# Changes to a minibinder against acyl-CoA thioesterase

The target was acyl-CoA thioesterase.

Target sequence: MSAGADPGPAGICILRRVEWMDTDAAGIWHWTTAMRFAEAAEAELHTALGIVDRTFGVTPRLAVAAEFRAPLRFNDLVRIDFRVDRVGRSSVAYAFTLARDDVLAAEGRVTTCLVEGAGGRARPWPDDLRAALEHGGRREPAPAA

Starting binder sequence: SIEREVVERNGTKLTIEREGDTVRIYVLSPDGVLPVKFNAVGKRVIVERTDEPNDWQITIEKL

Predicted complex (target, then binder):
């Protein structure tokens, strides 16, 4: 363990647009759009941390809770702030916000669990994966390929 | 009193219970997909897996 500044828990900020398929007949976003955006941010964070090949497919969601405070509409540009809040033995809880300009549209938490293969039992985080989540700091999205 | 409605579509079963301002939706989805879409502005949505791998509970509460 280095003696120095801890960069803090892993986190990322990404931008996404509300797609036509994200909205109802009145043009207002479905709650599931928040889940799609949180999943995109998680994937971008794990990619930026260099761990995505070891985590996706083996980190099913256990719980999601979110409060929806304002509508979003087709083509709104949404800022998604997504960060590690707590790393347990086999789980990780993230906190996220979704905002358009100065308007907070939603905020919530996602909890996932590391499992042994698809459908397997929970397993503890390996030390290096735990360290990436707890101490990975703020990341920039990876450049498009 | 609790109002209950059962909707079945494409192999997914939804049991929707309404009590006052709270809605609970029990989802049995054979492929594990949550197909429930709705406008949640002004609401808190809580999604939890039940003890069964294909079962979800969605709780919707007024903010």
């Amino acid at each position: 363990m280095s003696a120095g500044a801890d960069p803090g828990p892993a986190g990322i900020c990404i931008l996404r647009r509300v797609e036509w398929m994200d909205t109802d007949a009145a043009g207002i976003w479905h709650w599931t759009t928040a889940m799609r955006f949180a999943e995109a941010a998680e994937a971008e964070l794990h990619t930026a941390l260099g761990i995505v090949d070891r985590t996706f497919g083996v980190t099913p969601r256990l719980a999601v809770a979110a409060e929806f405070r304002a509508p979003l509409r087709f083509n709104d540009l949404v800022r998604i702030d997504f960060r590690v809040d707590r790393v347990g033995r086999s789980s990780v809880a993230y906190a996220f916000t979704l905002a358009r300009d100065d308007v907070l549209a939603a905020e919530g938490r996602v909890t996932t669990c590391l499992v042994e293969g698809a459908g397997g039992r929970a397993r503890p985080w390996p030390d290096d994966l735990r360290a990436a989540l707890e101490h990975g700091g703020r990341r920039e999205p990876a450049p498009a390929a | 009193s609790i109002e209950r409605e059962v909707v079945e579509r494409n192999g997914t079963k939804l049991t929707i219970e309404r009590e006052g301002d709270t809605v609970r939706i029990y989802v049995l989805s054979p492929d594990g997909v949550l197909p429930v879409k709705f406008n949640a502005v002004g609401k808190r949505v809580i999604v939890e897996r039940t003890d069964e791998p294909n079962d979800w509970q969605i709780t919707i509460e007024k903010l």

All structures and effects described here were computed, and none has been confirmed by experiment.

## Phe38→Trp/Trp56→Tyr

As a result of Phe38→Trp/Trp56→Tyr, predicted affinity fell relative to the parent, the best design so far and at this point the starting binder. The binder's Phe38 sat in a loop, resting against the target's Trp31 and sharing a backbone hydrogen bond with it. Trp38 kept both interactions. The binder's Trp56, on strand 5, had brushed the target's Arg61 and Leu62, whereas the smaller tyrosine made no lasting contact. A new contact between the binder's Ile46 and the target's Ala65 did not compensate. This variant alone could not say which change was responsible, and neither was kept.

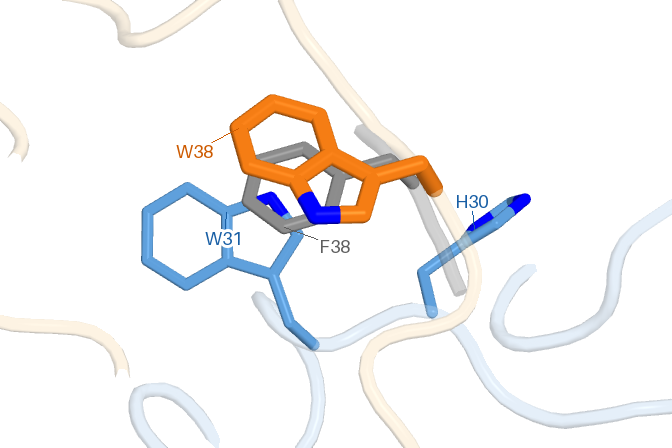
Phe38→Trp beside the target's His30 and Trp31, with the old side chain in gray, the new one in orange and the target's residues in blue. These views use one predicted model apiece and draw its polar contacts as dashes; some don't hold up in repeat predictions, and the text doesn't count them.

## Val47→Ile

The Val47→Ile variant's modelled engagement with the target weakened. The binder's Val47 lay on strand 4, which paired through its backbone with the target strand running from Leu62 to Phe68. Like valine, isoleucine hydrogen-bonded to the backbone of the target's Val64 and leaned on Trp31, and the binder's Ile46 again reached the target's Ala65. No contact was lost, though the extra carbon may have been awkward to fit between the paired strands and the indole ring. Val47 stayed.

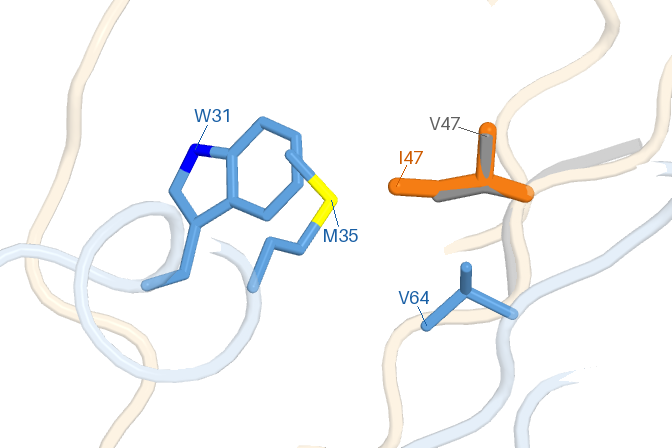
Val47→Ile with the target's Trp31, Met35 and Val64.

## Phe38→Trp

Following Phe38→Trp on its own, predicted binding was reduced. The binder's loop held its backbone bond and side-chain contact with the target's Trp31, and the contact between binder Ile46 and target Ala65 appeared once more. Tryptophan was therefore unfavorable even without the change at position 56. The contacts did not show why, but a fused ring system may fit this spot less well than a phenyl ring. The parent kept Phe38.

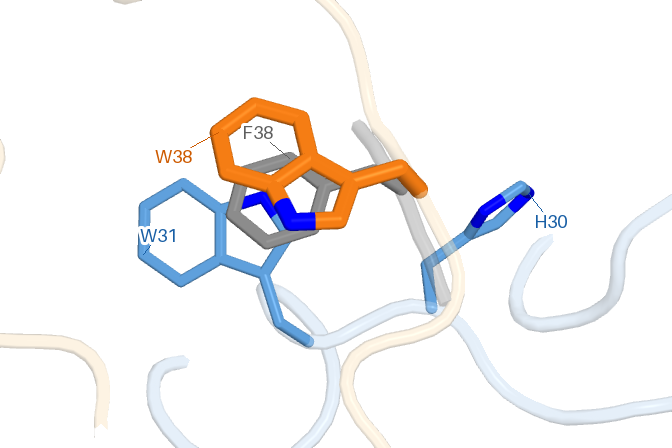
Phe38→Trp next to the target's His30 and Trp31.

## Val41→Thr

Val41→Thr was expected to leave binding about as it was. In the loop leading into strand 4, the binder's Val41 lay against the target's Ala70 and Pro71. Threonine has nearly the same shape, with a hydroxyl replacing one methyl, and it retained Ala70 while letting go of Pro71. That contact apparently could be spared, but the change offered no advantage and was dropped.

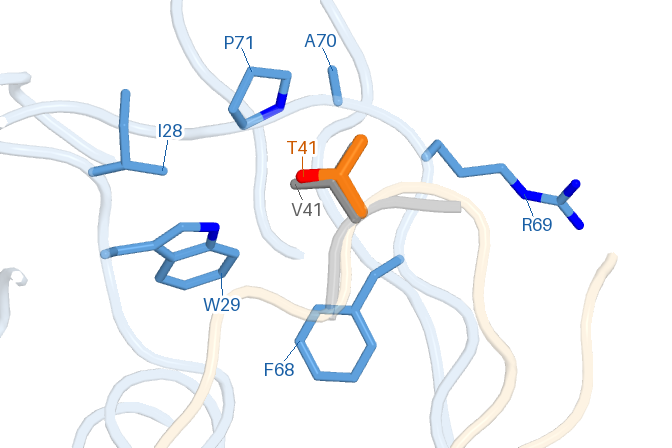
Val41→Thr among target loop residues including Ile28, Trp29, Ala70 and Pro71.

## Glu48→Asp

With Glu48→Asp, computed affinity held roughly steady. The binder's Glu48, on strand 4, only grazed the target's Leu62, and the shorter aspartate grazed Leu62 and Ala63. Neither nonpolar side chain offers a partner for a carboxylate, which probably made its reach unimportant. Glu48 remained.

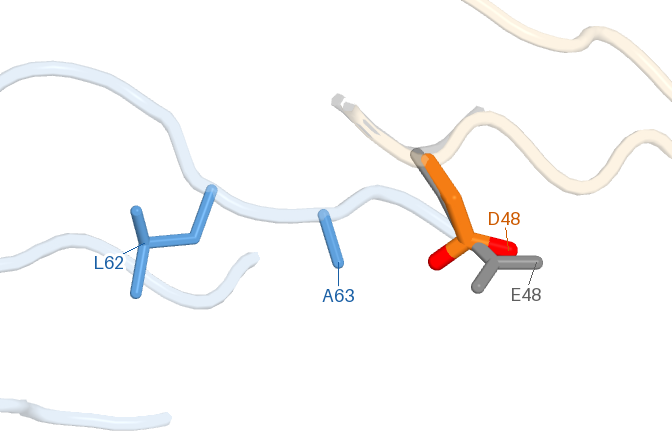
Glu48→Asp near the target's Leu62 and Ala63.

## Val47→Ala

The Val47→Ala variant's predicted engagement with the target strengthened. Alanine preserved the backbone bond to the target's Val64 and still touched Trp31, while the binder's Leu34 now settled against Trp31 as well. Valine is ordinarily the better strand former, so the gain more likely came from fit: removing two methyl groups may have let the binder close more snugly around the indole. This variant became the parent.

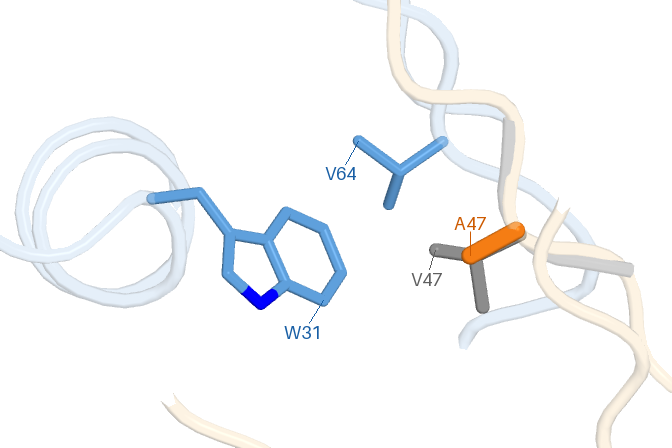
Val47→Ala with the target's Trp31 and Val64.

## Gly42→Met/Arg49→Met

Following Gly42→Met/Arg49→Met, predicted binding was greatly reduced, and the binder could no longer be placed reliably on the target. The changes lay at opposite ends of its strand 4. Gly42 had made a backbone hydrogen bond with the target's Phe68, while Arg49 had made one with Leu62 and also lain against that residue. Methionine could have crowded a position that previously had no side chain, or the loss of arginine could have loosened the other end. The two possibilities were not separated, and both changes were discarded.

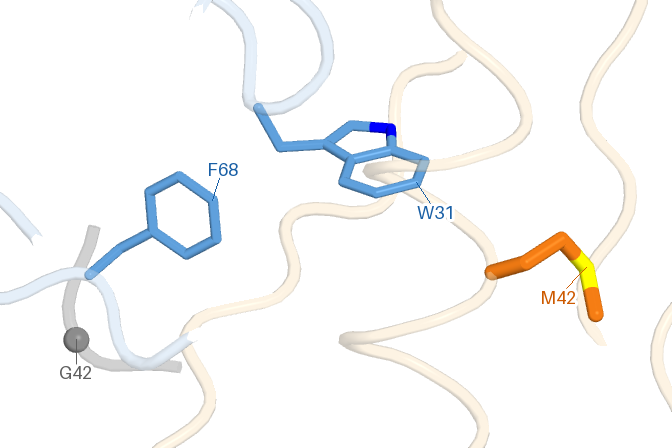
Gly42→Met near the target's Trp31 and Phe68, with the variant laid onto the parent's pose.

## Glu48→Arg

Glu48→Arg was expected to make little difference to binding. Arginine skimmed the target's Leu62 and Ala63 just as glutamate did in this parent, and the binder's Asn39 picked up a contact with the target's Ile28. Since both shortening the side chain and reversing its charge were tolerated, position 48 seemed to contribute little through electrostatics. The change was not adopted.

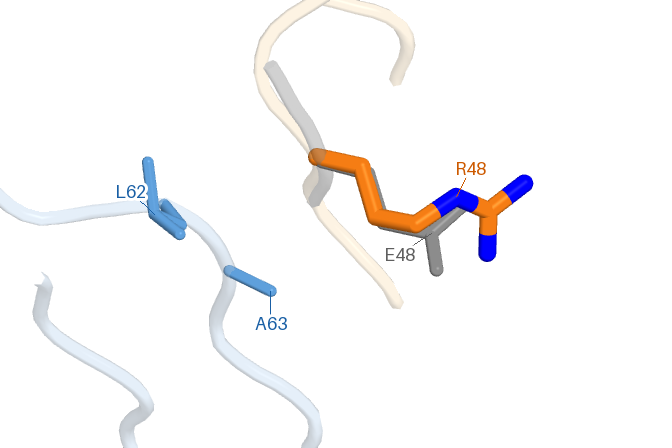
Glu48→Arg beside the target's Leu62 and Ala63.

## Lys43→Tyr

As a result of Lys43→Tyr, modelled affinity decreased. The binder's Lys43, on strand 4, engaged the target through a backbone hydrogen bond with Phe68, and tyrosine kept that bond without finding anything for its ring to touch. The contacts left the decline unexplained, although a flexible, charged residue may simply suit a position facing away from the target. Lys43 was retained.

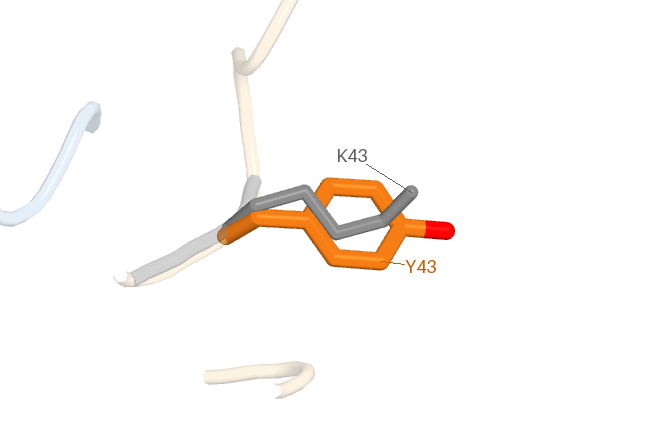
Lys43→Tyr on the binder, with no target residue close enough to be drawn.

## Phe38→Leu

The Phe38→Leu variant's computed engagement with the target faded. Leucine maintained the backbone bond and side-chain contact with the target's Trp31, but it lacks a flat aromatic surface. With both a larger aromatic and a smaller aliphatic residue doing less well, the likeliest reading was that this site favored the particular size and shape of phenylalanine, which stayed.

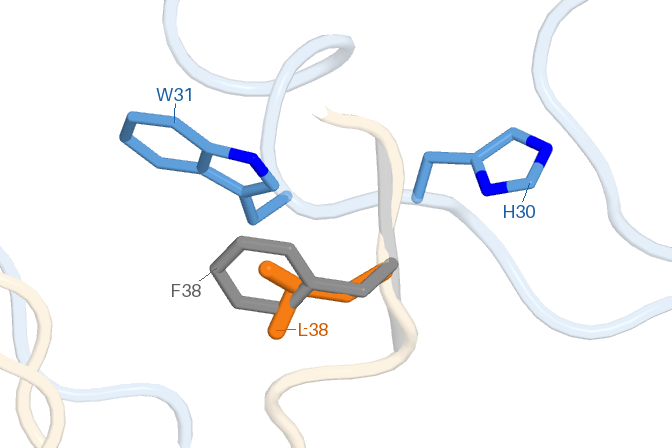
Phe38→Leu next to the target's His30 and Trp31.

## Phe38→Tyr/Val45→Ile

Following Phe38→Tyr/Val45→Ile, predicted binding dropped sharply. The binder's Tyr38 kept the backbone bond to the target's Trp31 but lost the side-chain contact. On strand 4, Ile45 did what valine had done, touching the target's Trp31 and Phe68 and bonding to the backbone of Ala66. The lost contact cast suspicion on the tyrosine hydroxyl, yet a bulkier residue 45 against the same tryptophan could also have displaced the ring. Neither change was examined alone, and neither was kept.

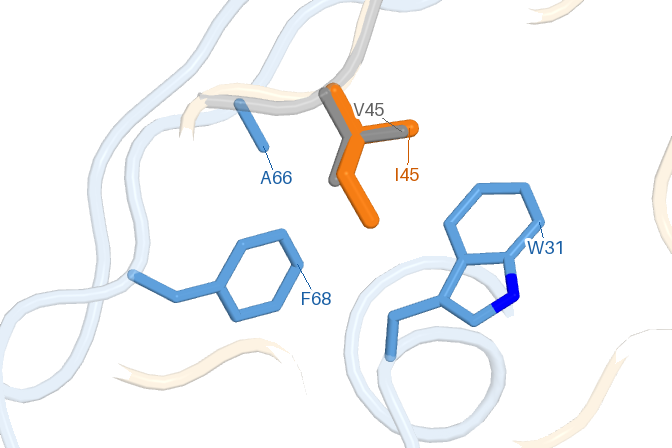
Val45→Ile with the target's Trp31, Ala66 and Phe68.

## Ala47→Tyr

Ala47→Tyr was expected to weaken binding. Tyrosine preserved the strand's backbone bond to the target's Val64 and its contact with Trp31, and added side-chain contact with Val64. Touching more of the target thus brought no benefit, consistent with a site that had little room to spare. The parent kept Ala47.

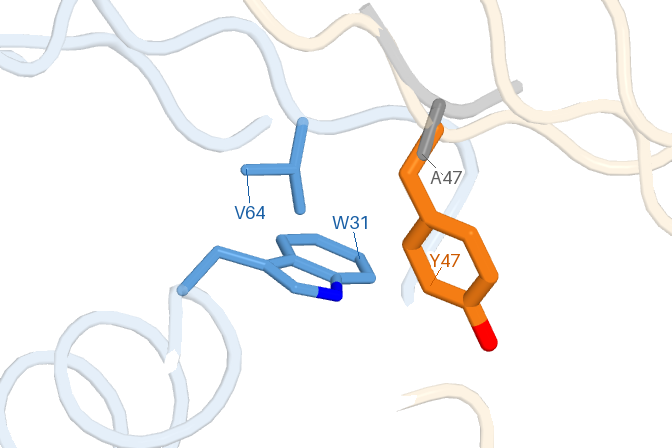
Ala47→Tyr against the target's Trp31 and Val64.

## Pro35→Asp

As a result of Pro35→Asp, predicted affinity increased. The binder's Pro35 was a loop residue with no persistent target contact, and aspartate made only a glancing one with the target's Thr32. Farther away, the binder's Arg49 gained a hydrogen bond to the backbone of the target's Arg61. Removing the proline ring may have freed the loop and allowed a small adjustment of the whole binder, since the aspartate's own contact seemed too light to explain the gain. This variant became the parent, carrying Asp35 and Ala47.

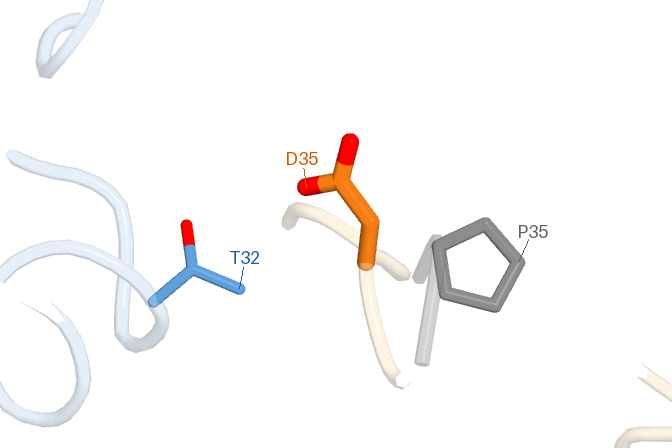
Pro35→Asp near the target's Thr32.

## Ala47→Val

The Ala47→Val variant's modelled engagement with the target fell steeply, and no dependable bound arrangement emerged. Alanine had touched the target's Trp31 and bonded to the backbone of Val64. Valine had managed both in the starting binder, so the severity of this reversion suggested that the design with Asp35 depended more heavily on a small residue here. Ala47 stayed.

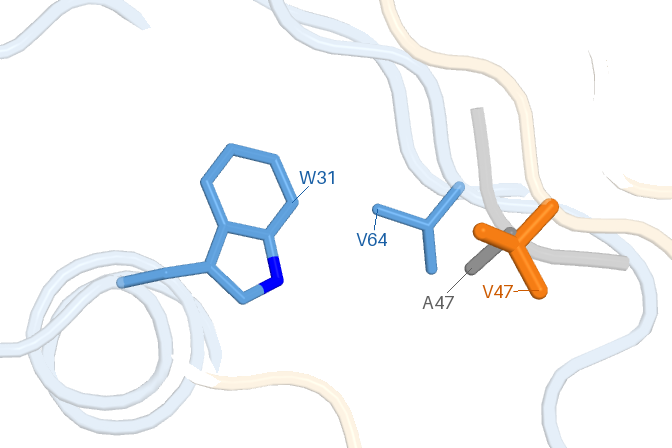
Ala47→Val with the target's Trp31 and Val64.

## Val33→Ile/Leu34→Pro

Following Val33→Ile/Leu34→Pro, predicted binding was enhanced. The binder's Val33 had made no stable contact, but Ile33 reached from the loop to the target's Trp31, Met35, Arg61 and Val64, bridging its helix and strand. Leu34 had rested on Trp31, whereas Pro34 only brushed Trp31 and Thr32. The binder's Glu48 also moved into firmer contact with the target's Ala63.

Proline may have shaped the loop so that isoleucine could enter this largely hydrophobic patch, although the credit belonged to the pair. Both changes joined Asp35 and Ala47 in the new parent.

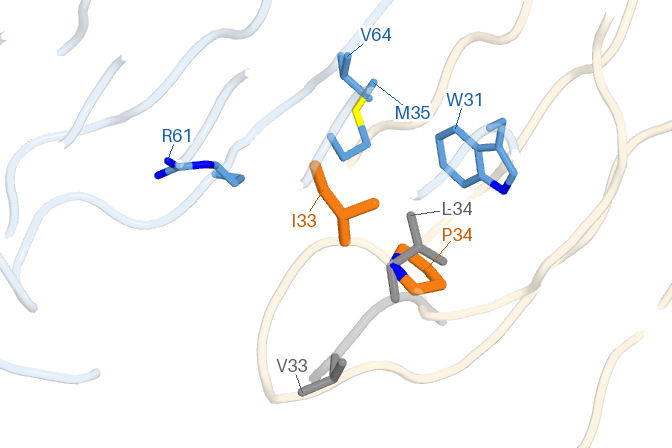
Val33→Ile/Leu34→Pro with the target's Trp31, Met35, Arg61 and Val64, the old binder laid onto the new pose.

## Gln57→Lys

Gln57→Lys was expected to leave binding essentially unchanged. Neither residue at this position on the binder's strand 5 held a contact with the target, so the added charge had no evident partner there. The contact between binder Glu48 and target Ala63 disappeared at little apparent cost. Gln57 was retained.

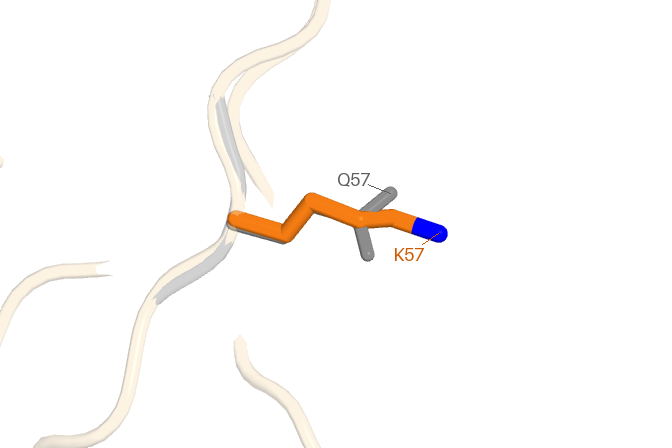
Gln57→Lys on the binder, with no target residue near enough to be shown.

## Lys37→Asn/Val41→Ile

With Lys37→Asn/Val41→Ile, computed affinity decreased greatly. The binder's Lys37 had lain against the target's His30. Asparagine kept that loop contact and added both contact and a hydrogen bond with the target's Thr32. Meanwhile the binder's Ile41 held the target's Pro71 but lost Ala70. A new hydrogen bond need not be a net gain, because its partners must give up water, and either change might have pulled the loop out of position. Both were discarded.

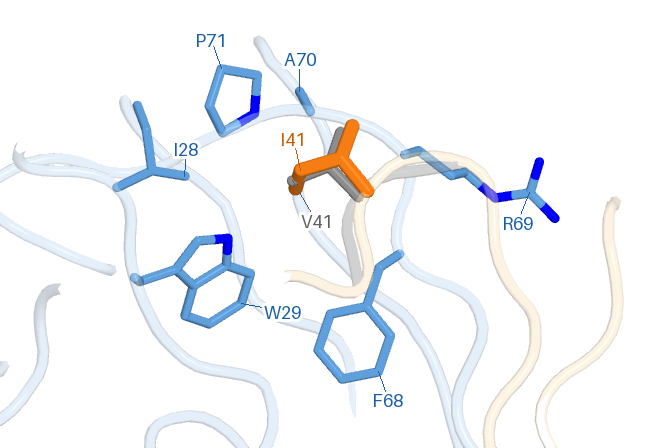
Val41→Ile among target residues including Ile28, Trp29, Ala70 and Pro71.

## Ala47→Ile

The Ala47→Ile variant's predicted engagement with the target declined steeply. Isoleucine retained the backbone bond to the target's Val64 and the contact with Trp31, but its neighbors suffered. The binder's Ile33 lost the target's Trp31 and Met35, and its Val45 lost Trp31. The branched side chain appeared to wedge apart the hydrophobic cluster around the tryptophan, in keeping with every other residue larger than alanine tried here. Ala47 remained.

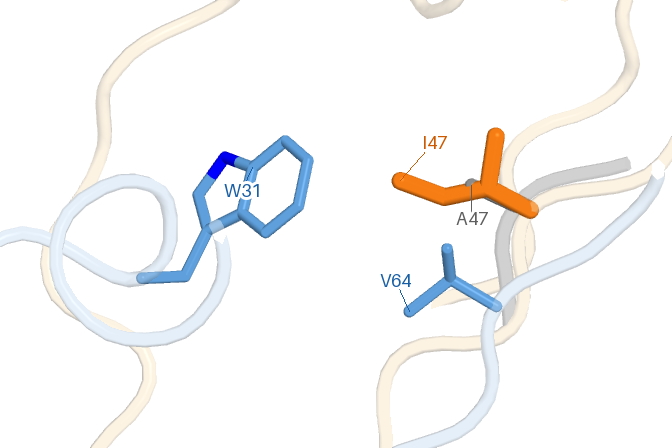
Ala47→Ile against the target's Trp31 and Val64.

## Val41→Ile

Following Val41→Ile alone, modelled binding was reduced. The binder's Ile41 touched the target's Ala70 and Pro71 just as valine had, so the contacts gave no explanation. Since the similarly sized threonine had been tolerated, extra bulk was the plausible cause. The decline was smaller than with Lys37→Asn/Val41→Ile on the same parent, suggesting that asparagine had added to the loss in that pairing. Val41 was kept.

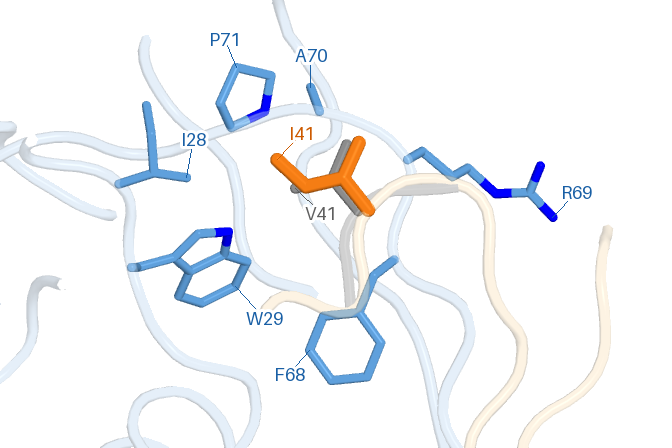
Val41→Ile with the target's Ile28, Trp29, Phe68, Arg69, Ala70 and Pro71.

## The design with Val33→Ile/Leu34→Pro/Pro35→Asp/Val47→Ala

The best design carried Val33→Ile/Leu34→Pro/Pro35→Asp/Val47→Ala. It was predicted to bind far better than the starting binder, with a confidently modelled interface.

Final binder sequence: SIEREVVERNGTKLTIEREGDTVRIYVLSPDGIPDVKFNAVGKRVIAERTDEPNDWQITIEKL

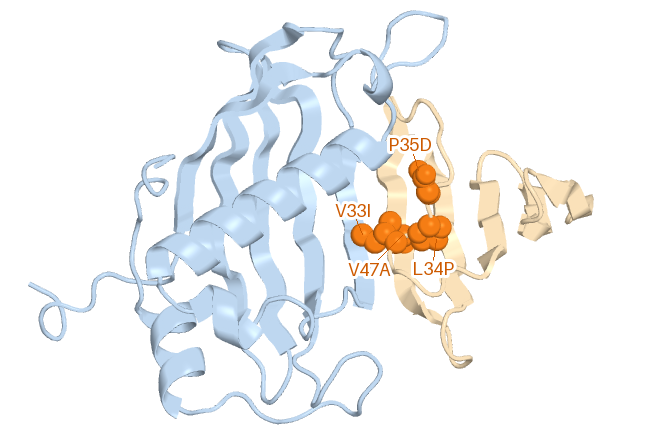
The final complex, with the target in pale blue, the binder in pale orange and the side chains that differ from the start as orange spheres.

## What the predictions favored for this target

The preferred binder laid a strand alongside the target's, with backbone hydrogen bonds from its Gly42 and Lys43 to Phe68, Val45 to Ala66, Ala47 to Val64, and Arg49 to Leu62. Its Arg44 formed a salt bridge with the target's Glu67, though that pairing was never varied.

Side-chain preferences centered on the target's Trp31, surrounded by the binder's Ile33, Phe38, Val45 and Ala47 and hydrogen-bonded by the backbones of Val36 and Phe38. The predictions favored alanine at binder position 47, phenylalanine at 38, and a valine-sized residue at 41 beside the target's Ala70 and Pro71. In the loop, they favored Asp35 and the pairing of hydrophobic Ile33 with Pro34. Binder positions 48 and 57 tolerated changes of charge.

The predictions argued against larger residues at binder positions 41 and 47, tryptophan or leucine at 38, and tyrosine at 43. Methionines at 42 and 49, Tyr38 with Ile45, and Asn37 with Ile41 were strongly disfavored as pairs. Overall, they favored a close fit around the target's Trp31 over added bulk, even when a larger side chain touched more of the target.